Engineer: What is the target, and where does the binder sit on it?

Analyst: It is PhnG, a protein of the phosphonate C-P lyase system from Eubacteriales, though our sequence may be just one domain. The binder is a nanobody, and its site is a helical surface that mixes glutamates and glutamines with leucines and alanine.

Engineer: The target sequence is: MERKKYSKILAAASCSQVKELAELVTASHNVKSLRPPQKTLTMIQMKDPIASTRFYLGEALCSECMVEMDGVRGFSVMMGDDFEKVTAAAVIDAAFRGNIPLAKELEVQICKLEVEQKNARAGFNGEVLKSRVNFNTMGGS

The starting nanobody is: DVQLQASGGGSVQAGGSLRLSCVASQNIFSRYVAGWYRQVPGSQRERVALIRKRITTYAGSVEGRFTISRDNAKNSIYLQMNNLKPEDSAVYYCRANRYGDYWGQGTQVTVSS

Predicted complex (target, then binder):
């Protein structure tokens, strides 16, 4: 699984979901903190669709963490300040970067998270549409 | 202070089924990463299956054939092993790990061709 893909899925997951996956890794591997979770400012870039160049629109508050597992570094950066979540994501990144035996099973679990996220979005959109439909009837009651 | 007791091993012909059980002396499986490992003499222990809350994972060699489960009321985890193969023969150990690291004593599984 590509780093961009699992990073996106983990960012959209709850802190508890990411931590539970990371706990599967730490149950079998020792993990050291190289850079504890901390706040950072990340430049927001946009690609110019015409000139194929990048430019910056501003800065975003992010949290980042770096860990080491069996000589392999894991890194994560996420919007916001959820230090536990970004640490857990760094552990999962180290697992994929190190291609540990658990990595294929982590991929399966992350794909299940993606499905849950898509289903939750579909359900939320359904509830929003029902609310819109009922808007005109609320005054009649 | 936490003890794990594994049971349910035995001898079975290839294609058969067994169910392993592991009972904890305290209610730890809801708070720990629980799992099953197996070891053939002369080899390192290998991970077979893990469970954490609702997440279950399996080694590729047992995927689709083995199922791990947990019963918190009985302080127990289980491993349902179906379509057993001779290469599944090993001593099977249960484990709980997070704040501490606890291992069961093991239970022998022997699959004959």
């Amino acid at each position: 699984m590509e780093r961009k893909k699992y990073s996106k899925i983990l960012a959209a997951a709850s802190c508890s979901q990411v931590k539970e996956l990371a706990e599967l890794v730490t149950a079998s591997h020792n993990v050291k903190s190289l850079r504890p979770p901390q706040k950072t400012l990340t430049m927001i870039q946009m690609k110019d669709p015409i000139a194929s160049t990048r430019f910056y629109l501003g800065e975003a508050l992010c949290s980042e963490c770096m860990v080491e597992m069996d000589g392999v570094r894991g890194f994560s950066v996420m919007m916001g300040d959820d230090f536990e979540k970004v640490t857990a994501a760094a552990v999962i990144d180290a697992a994929f970067r190190g291609n540990i035996p658990l990595a294929k099973e982590l991929e399966v679990q992350i794909c299940k998270l993606e499905v849950e996220q898509k289903n939750a979005r579909a359900g939320f959109n359904g509830e929003v549409l029902k609310s819109r439909v009922n808007f005109n009837t609320m005054g009649g009651s | 202070d936490v003890q794990l007791q594994a049971s349910g091993g035995g001898s079975v012909q290839a294609g058969g089924s067994l169910r392993l059980s592991c009972v904890a002396s305290q209610n730890i499986f809801s708070r720990y990463v629980a799992g099953w490992y197996r070891q053939v003499p002369g080899s390192q222990r290998e991970r077979v299956a893990l469970i954490r809350k609702r997440i279950t994972t399996y080694a590729g060699s047992v995927e689709g054939r083995f199922t791990i489960s947990r019963d918190n009321a009985k302080n127990s985890i289980y491993l349902q092993m179906n379509n057993l193969k001779p290469e599944d023969s090993a001593v099977y150990y249960c484990r709980a790990n997070r704040y501490g690291d606890y291992w069961g004593q093991g239970t022998q599984v022997t699959v004959s061709s």

How should I read the residue numbers and the results?

Analyst: Numbering runs sequentially along each chain, with no antibody scheme. All structures and effects here are computed, and none is measured by experiment. Each step makes one substitution in the best design so far and is compared with that design.

Engineer: The first step is Lys53 to Arg in the nanobody's CDR2. The lysine lies against the target's Glu20 and forms a salt bridge with it. What happens?

Analyst: Computed binding stays about level, so Lys53 stays. Arginine makes the same contact and salt bridge, apparently adding nothing new.

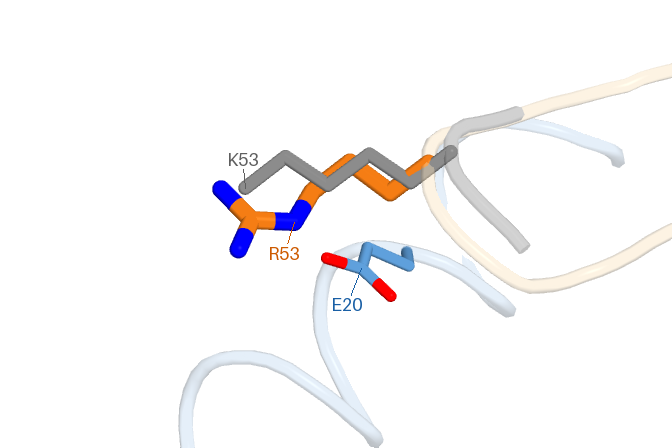
Lys53 to Arg beside Glu20, with the old side chain gray, the new one orange and the target's residues blue. These views use one predicted model apiece and draw its polar contacts as dashes; the discussion ignores those that don't recur across predictions.

Engineer: Next door is Arg52 to Trp. This arginine touches the target's Glu20 and pairs with its Glu23.

Analyst: Computed binding goes down sharply, and the nanobody has no reliable predicted placement. Tryptophan cannot form the salt bridge, and its bulky rings probably suit this acidic patch poorly.

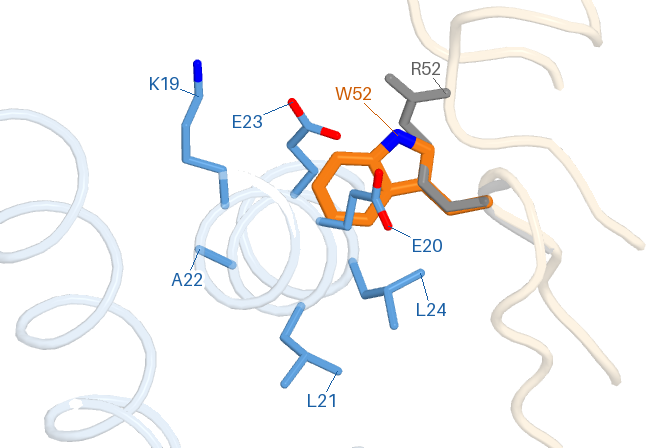
Arg52 to Trp, with target residues including Glu20, Glu23 and Leu24.

Engineer: What about Leu50 to Ile, also in CDR2? The leucine rests on the target's Leu24.

Analyst: That sends computed binding far down, with no dependable binding arrangement. Both side chains are hydrophobic and equal in size, so shape is the likely issue: isoleucine branches closer to the backbone.

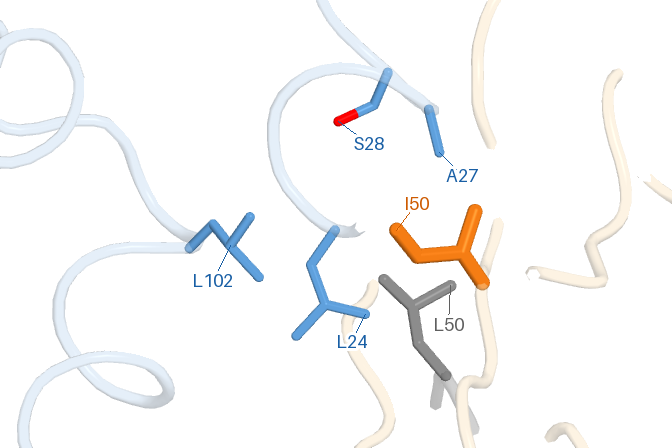
Leu50 to Ile, with the target's Leu24, Ala27, Ser28 and Leu102.

Engineer: Ile55 in CDR2 sits against the target's Glu20, Leu21 and Gln109. How does Ile55 to Lys fare?

Analyst: Computed binding goes down a long way, and the modelled complex becomes uncertain. Although Glu20 is close, a flexible, charged chain may be a poor cover for the nonpolar Leu21.

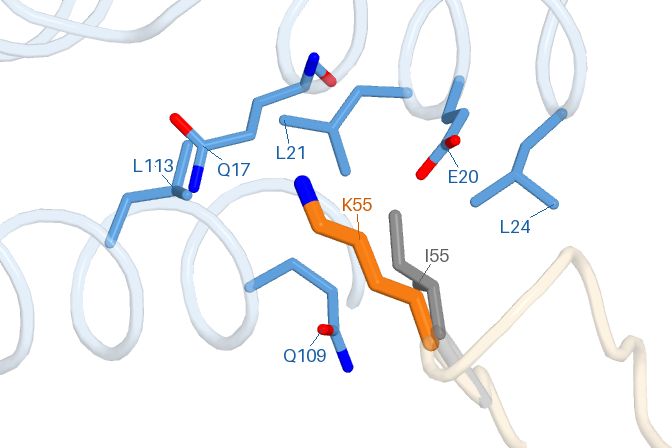
Ile55 to Lys, with target residues including Glu20, Leu21 and Gln109.

Engineer: Tyr58, in the same loop, hydrogen bonds through its backbone to the target's Glu105. What does Tyr58 to Arg do?

Analyst: There is little change in computed binding, and the substitution is not kept. The backbone bond persists, as it can with many side chains, and arginine gains no salt bridge to Glu105.

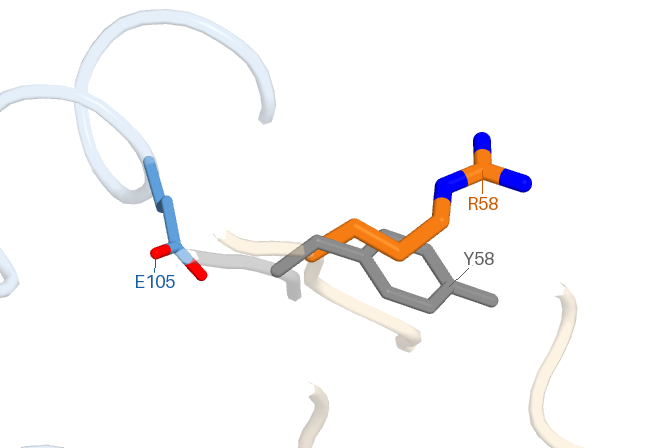
Tyr58 to Arg near the target's Glu105.

Engineer: In CDR3, Arg95 hydrogen bonds to the backbone of the target's Ala27. Suppose we take Arg95 to Asn.

Analyst: Computed binding goes down, and the nanobody's position is no longer predicted with confidence. Asparagine can donate hydrogen bonds too, but it is probably too short to reach that backbone.

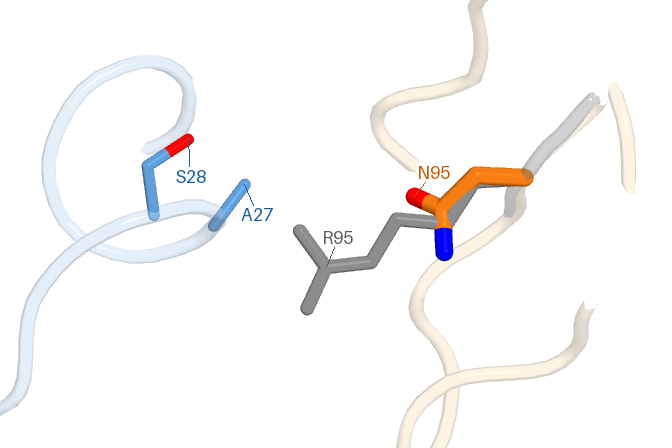
Arg95 to Asn, with the target's Ala27 and Ser28.

Engineer: And Ile55 to Arg? The isoleucine still contacts Glu20, Leu21 and Gln109 on the target.

Analyst: By a large margin, computed binding goes down, leaving no trustworthy placement. As with lysine, the nearby glutamate does not seem to compensate for losing a compact, nonpolar contact.

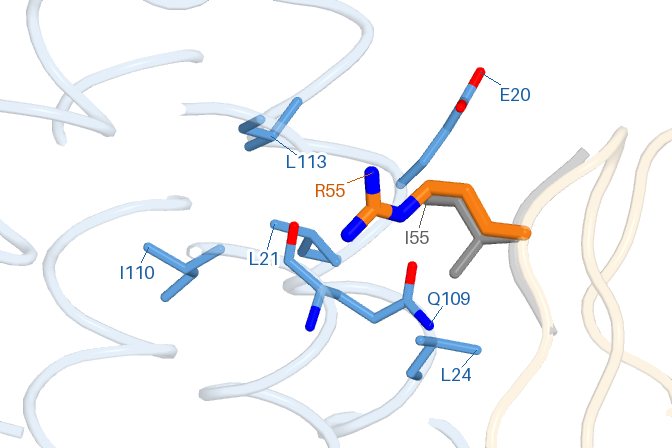
Ile55 to Arg, with target residues including Glu20, Leu21, Gln109 and Leu113.

Engineer: Now Tyr58 to Asn, where the tyrosine's contact is that backbone bond to the target's Glu105.

Analyst: Computed binding goes up, and the Asn58 version becomes the best design so far. It makes the same backbone bond, so the contacts do not explain the gain. A smaller side chain might let the loop settle more comfortably than tyrosine or arginine does.

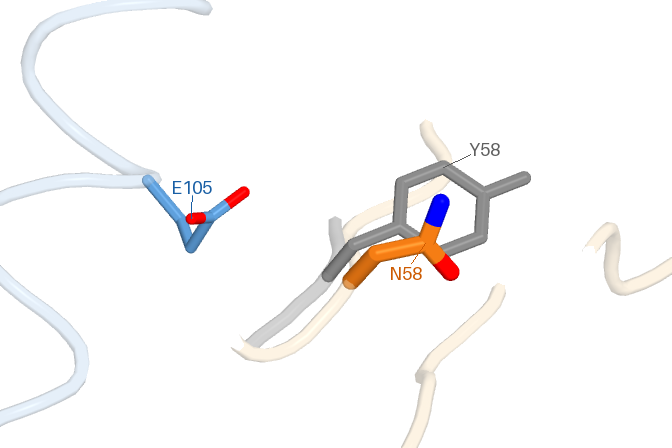
Tyr58 to Asn near the target's Glu105.

Engineer: With Asn58 in place, what comes of Arg95 to Leu? The arginine still bonds to the backbone of the target's Ala27.

Analyst: Here computed binding goes down steeply, and no convincing complex emerges. Leucine's side chain cannot hydrogen bond at all. Together with the asparagine result, this suggests the position needs both reach and a donor group.

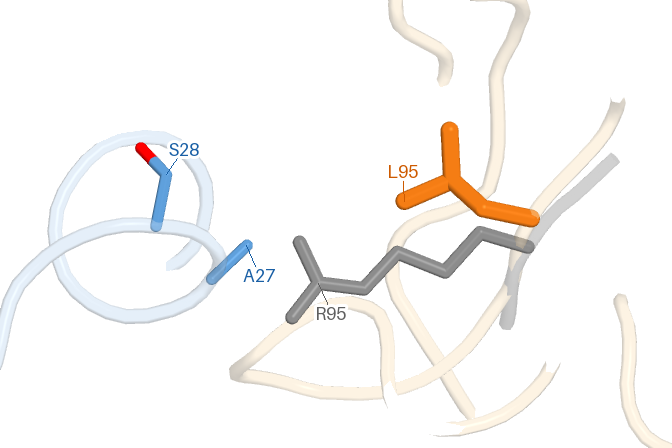
Arg95 to Leu, with the target's Ala27 and Ser28.

Engineer: Thr57 in CDR2 presses against the target's Glu105. How about Thr57 to Asn?

Analyst: Computed binding goes down heavily, and the predicted placement is doubtful. Both residues are polar, but asparagine lacks threonine's branch and methyl group, which may be what fits between Glu105 and the target's nearby leucines.

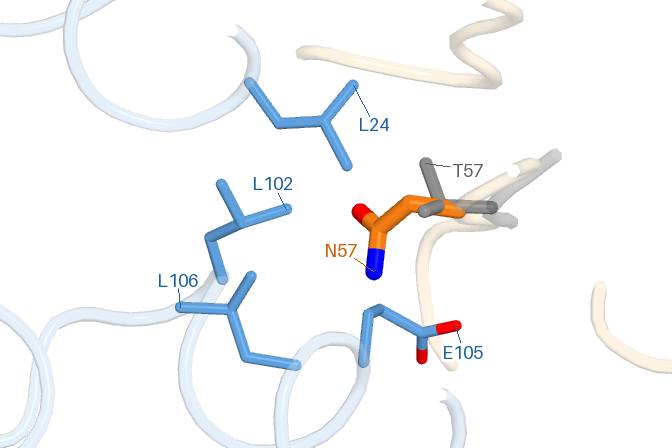
Thr57 to Asn, with the target's Leu24, Leu102, Glu105 and Leu106.

Engineer: Take Ile55 to Thr, again starting from contacts with the target's Glu20, Leu21 and Gln109.

Analyst: The substitution drives computed binding well down, with no secure binding arrangement. Threonine branches like isoleucine but is smaller and more polar, so it probably covers too little of this patch.

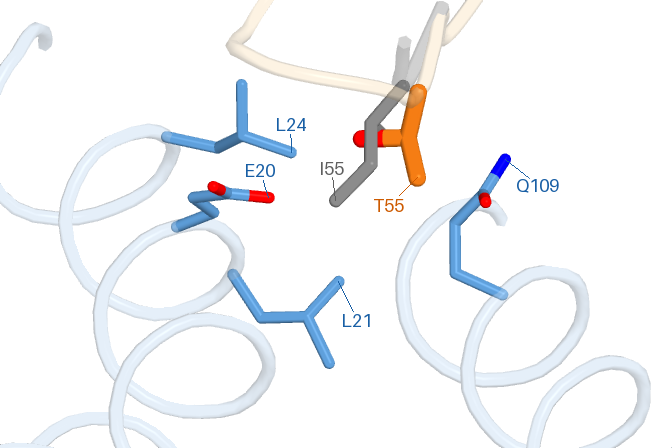
Ile55 to Thr, with the target's Glu20, Leu21, Leu24 and Gln109.

Engineer: What does Ile55 to Met do at those same three target residues?

Analyst: Computed binding goes down greatly, and the complex is again uncertain. Methionine is nonpolar, so hydrophobicity alone seems insufficient. Its flexible chain may not offer a firm enough shape.

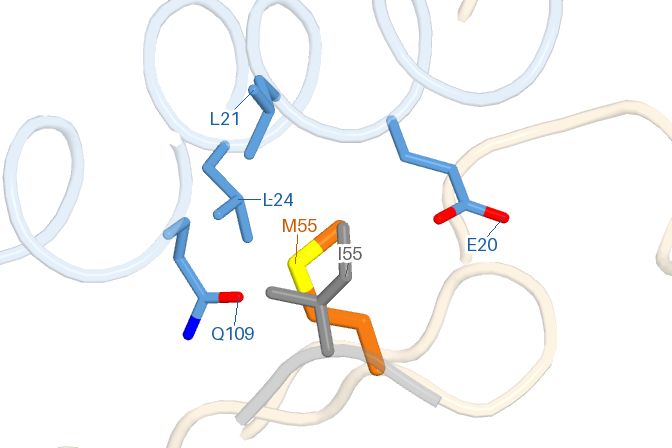
Ile55 to Met, with the target's Glu20, Leu21, Leu24 and Gln109.

Engineer: And Ile55 to Tyr, replacing the same contacts with Glu20, Leu21 and Gln109?

Analyst: Computed binding goes up, so Tyr55 joins Asn58 in the best design so far. Tyrosine keeps all three contacts and also reaches the target's Gln17. Elsewhere, the nanobody's Arg52 now touches Leu24 and its Asn97 bonds to the backbone of Ala27, while its framework Tyr37 loses a hydrogen bond to Ser28. A broad, rigid ring plausibly covers this patch better than isoleucine, where the flexible or smaller replacements could not.

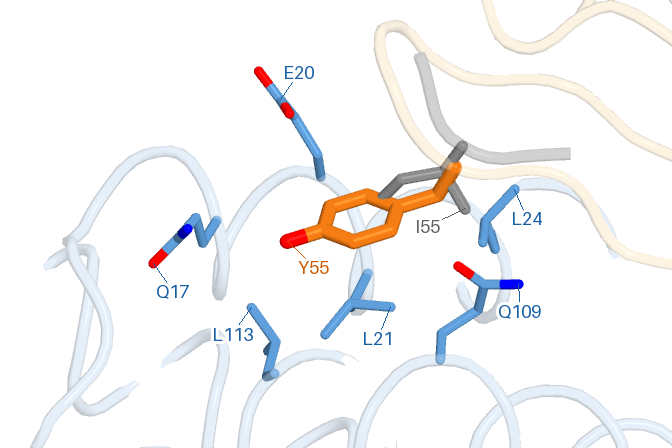
Ile55 to Tyr, with target residues including Gln17, Glu20, Leu21 and Gln109.

Engineer: In this design Lys53 lies against the target's Glu20, without its earlier salt bridge. What follows from Lys53 to Gly?

Analyst: Computed binding goes up, and Gly53 is carried forward. Glycine only grazes Glu20, but the nanobody's Arg52 gains a salt bridge to that residue, and Tyr37 recovers its bond to Ser28. On the other side of the ledger, Asn97 loses its bond to Ala27, and the nanobody's Arg98 comes near the target's Lys19, a like charge. Removing the side chain may give Arg52 room or let the loop adjust, which arginine at position 53 would not do.

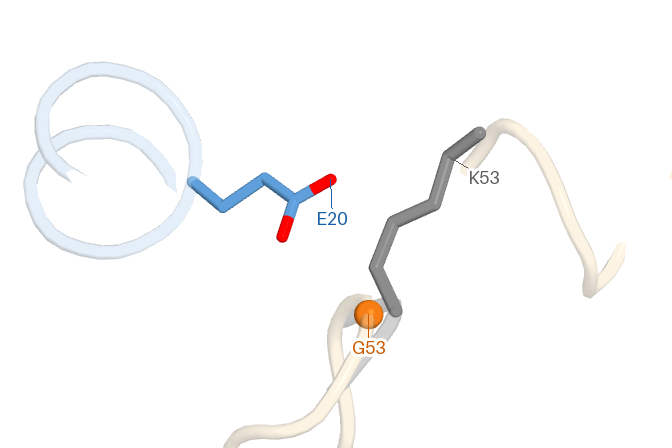
Lys53 to Gly near the target's Glu20.

Engineer: Tyr99 in CDR3 has no consistent contact with the target. What about Tyr99 to His?

Analyst: Computed binding holds roughly steady, so Tyr99 remains. Histidine finds no lasting contact either. The nanobody's Tyr55 loses a contact with Leu24, and Arg98 no longer lies against Glu23 but also moves away from Lys19. Those shifts may be minor or may offset each other.

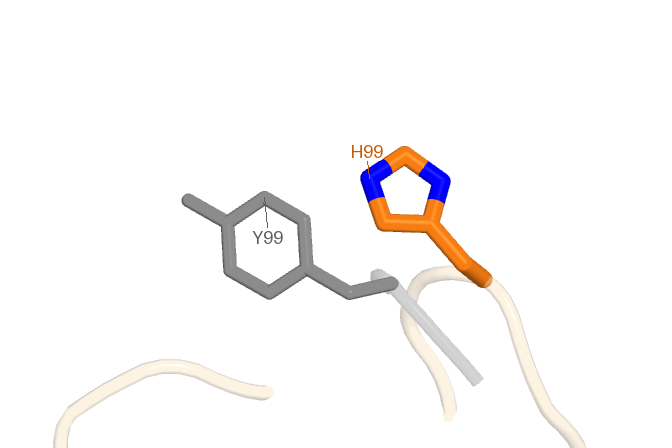
Tyr99 to His, with no target residue close enough to be drawn.

Engineer: Which design comes out best overall?

Analyst: The one combining Tyr58 to Asn, Ile55 to Tyr and Lys53 to Gly. Its computed binding is far above the starting design's, and its interface is predicted with confidence, though whether it really binds is unknown.

Its sequence is: DVQLQASGGGSVQAGGSLRLSCVASQNIFSRYVAGWYRQVPGSQRERVALIRGRYTTNAGSVEGRFTISRDNAKNSIYLQMNNLKPEDSAVYYCRANRYGDYWGQGTQVTVSS

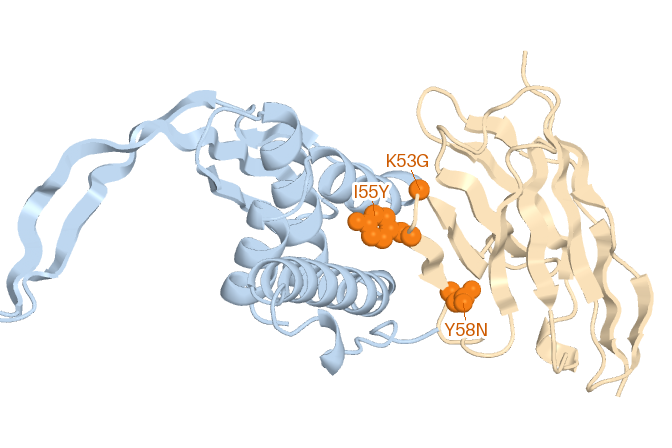
The whole final complex, with the target pale blue, the binder pale orange and the side chains that differ from the start as orange spheres.

Engineer: So what does this target want from a binder?

Analyst: The predictions favor an interface led by CDR2, with arginine at position 52 bridging the target's Glu20 and Glu23, and leucine at 50 on its Leu24. At 55 they favor a rigid ring: in the final model, tyrosine spans the target's Gln17, Glu20, Leu21, Leu24 and Gln109, and hydrogen bonds to the Gln17 backbone. Threonine suits 57, bonding to Glu105 while touching Leu24 and Leu102. In CDR3, position 95 appears to need a long donor such as arginine to reach the Ala27 backbone.

Smaller residues are favored at two positions, glycine at 53 and asparagine at 58, where the contact runs through the backbone. The nanobody's Arg47, Arg54 and Arg98 add modelled salt bridges to Glu105, Glu116 and Glu23 respectively, though no step tests them.

The predictions argue against flexible or small polar side chains at 55, tryptophan at 52 and shorter residues at 95. Even similar-looking substitutions, isoleucine at 50 and asparagine at 57, carry a large predicted cost. Despite the target's many glutamates, placing a positive charge near one brings no computed gain in these steps, and shape seems to matter at least as much.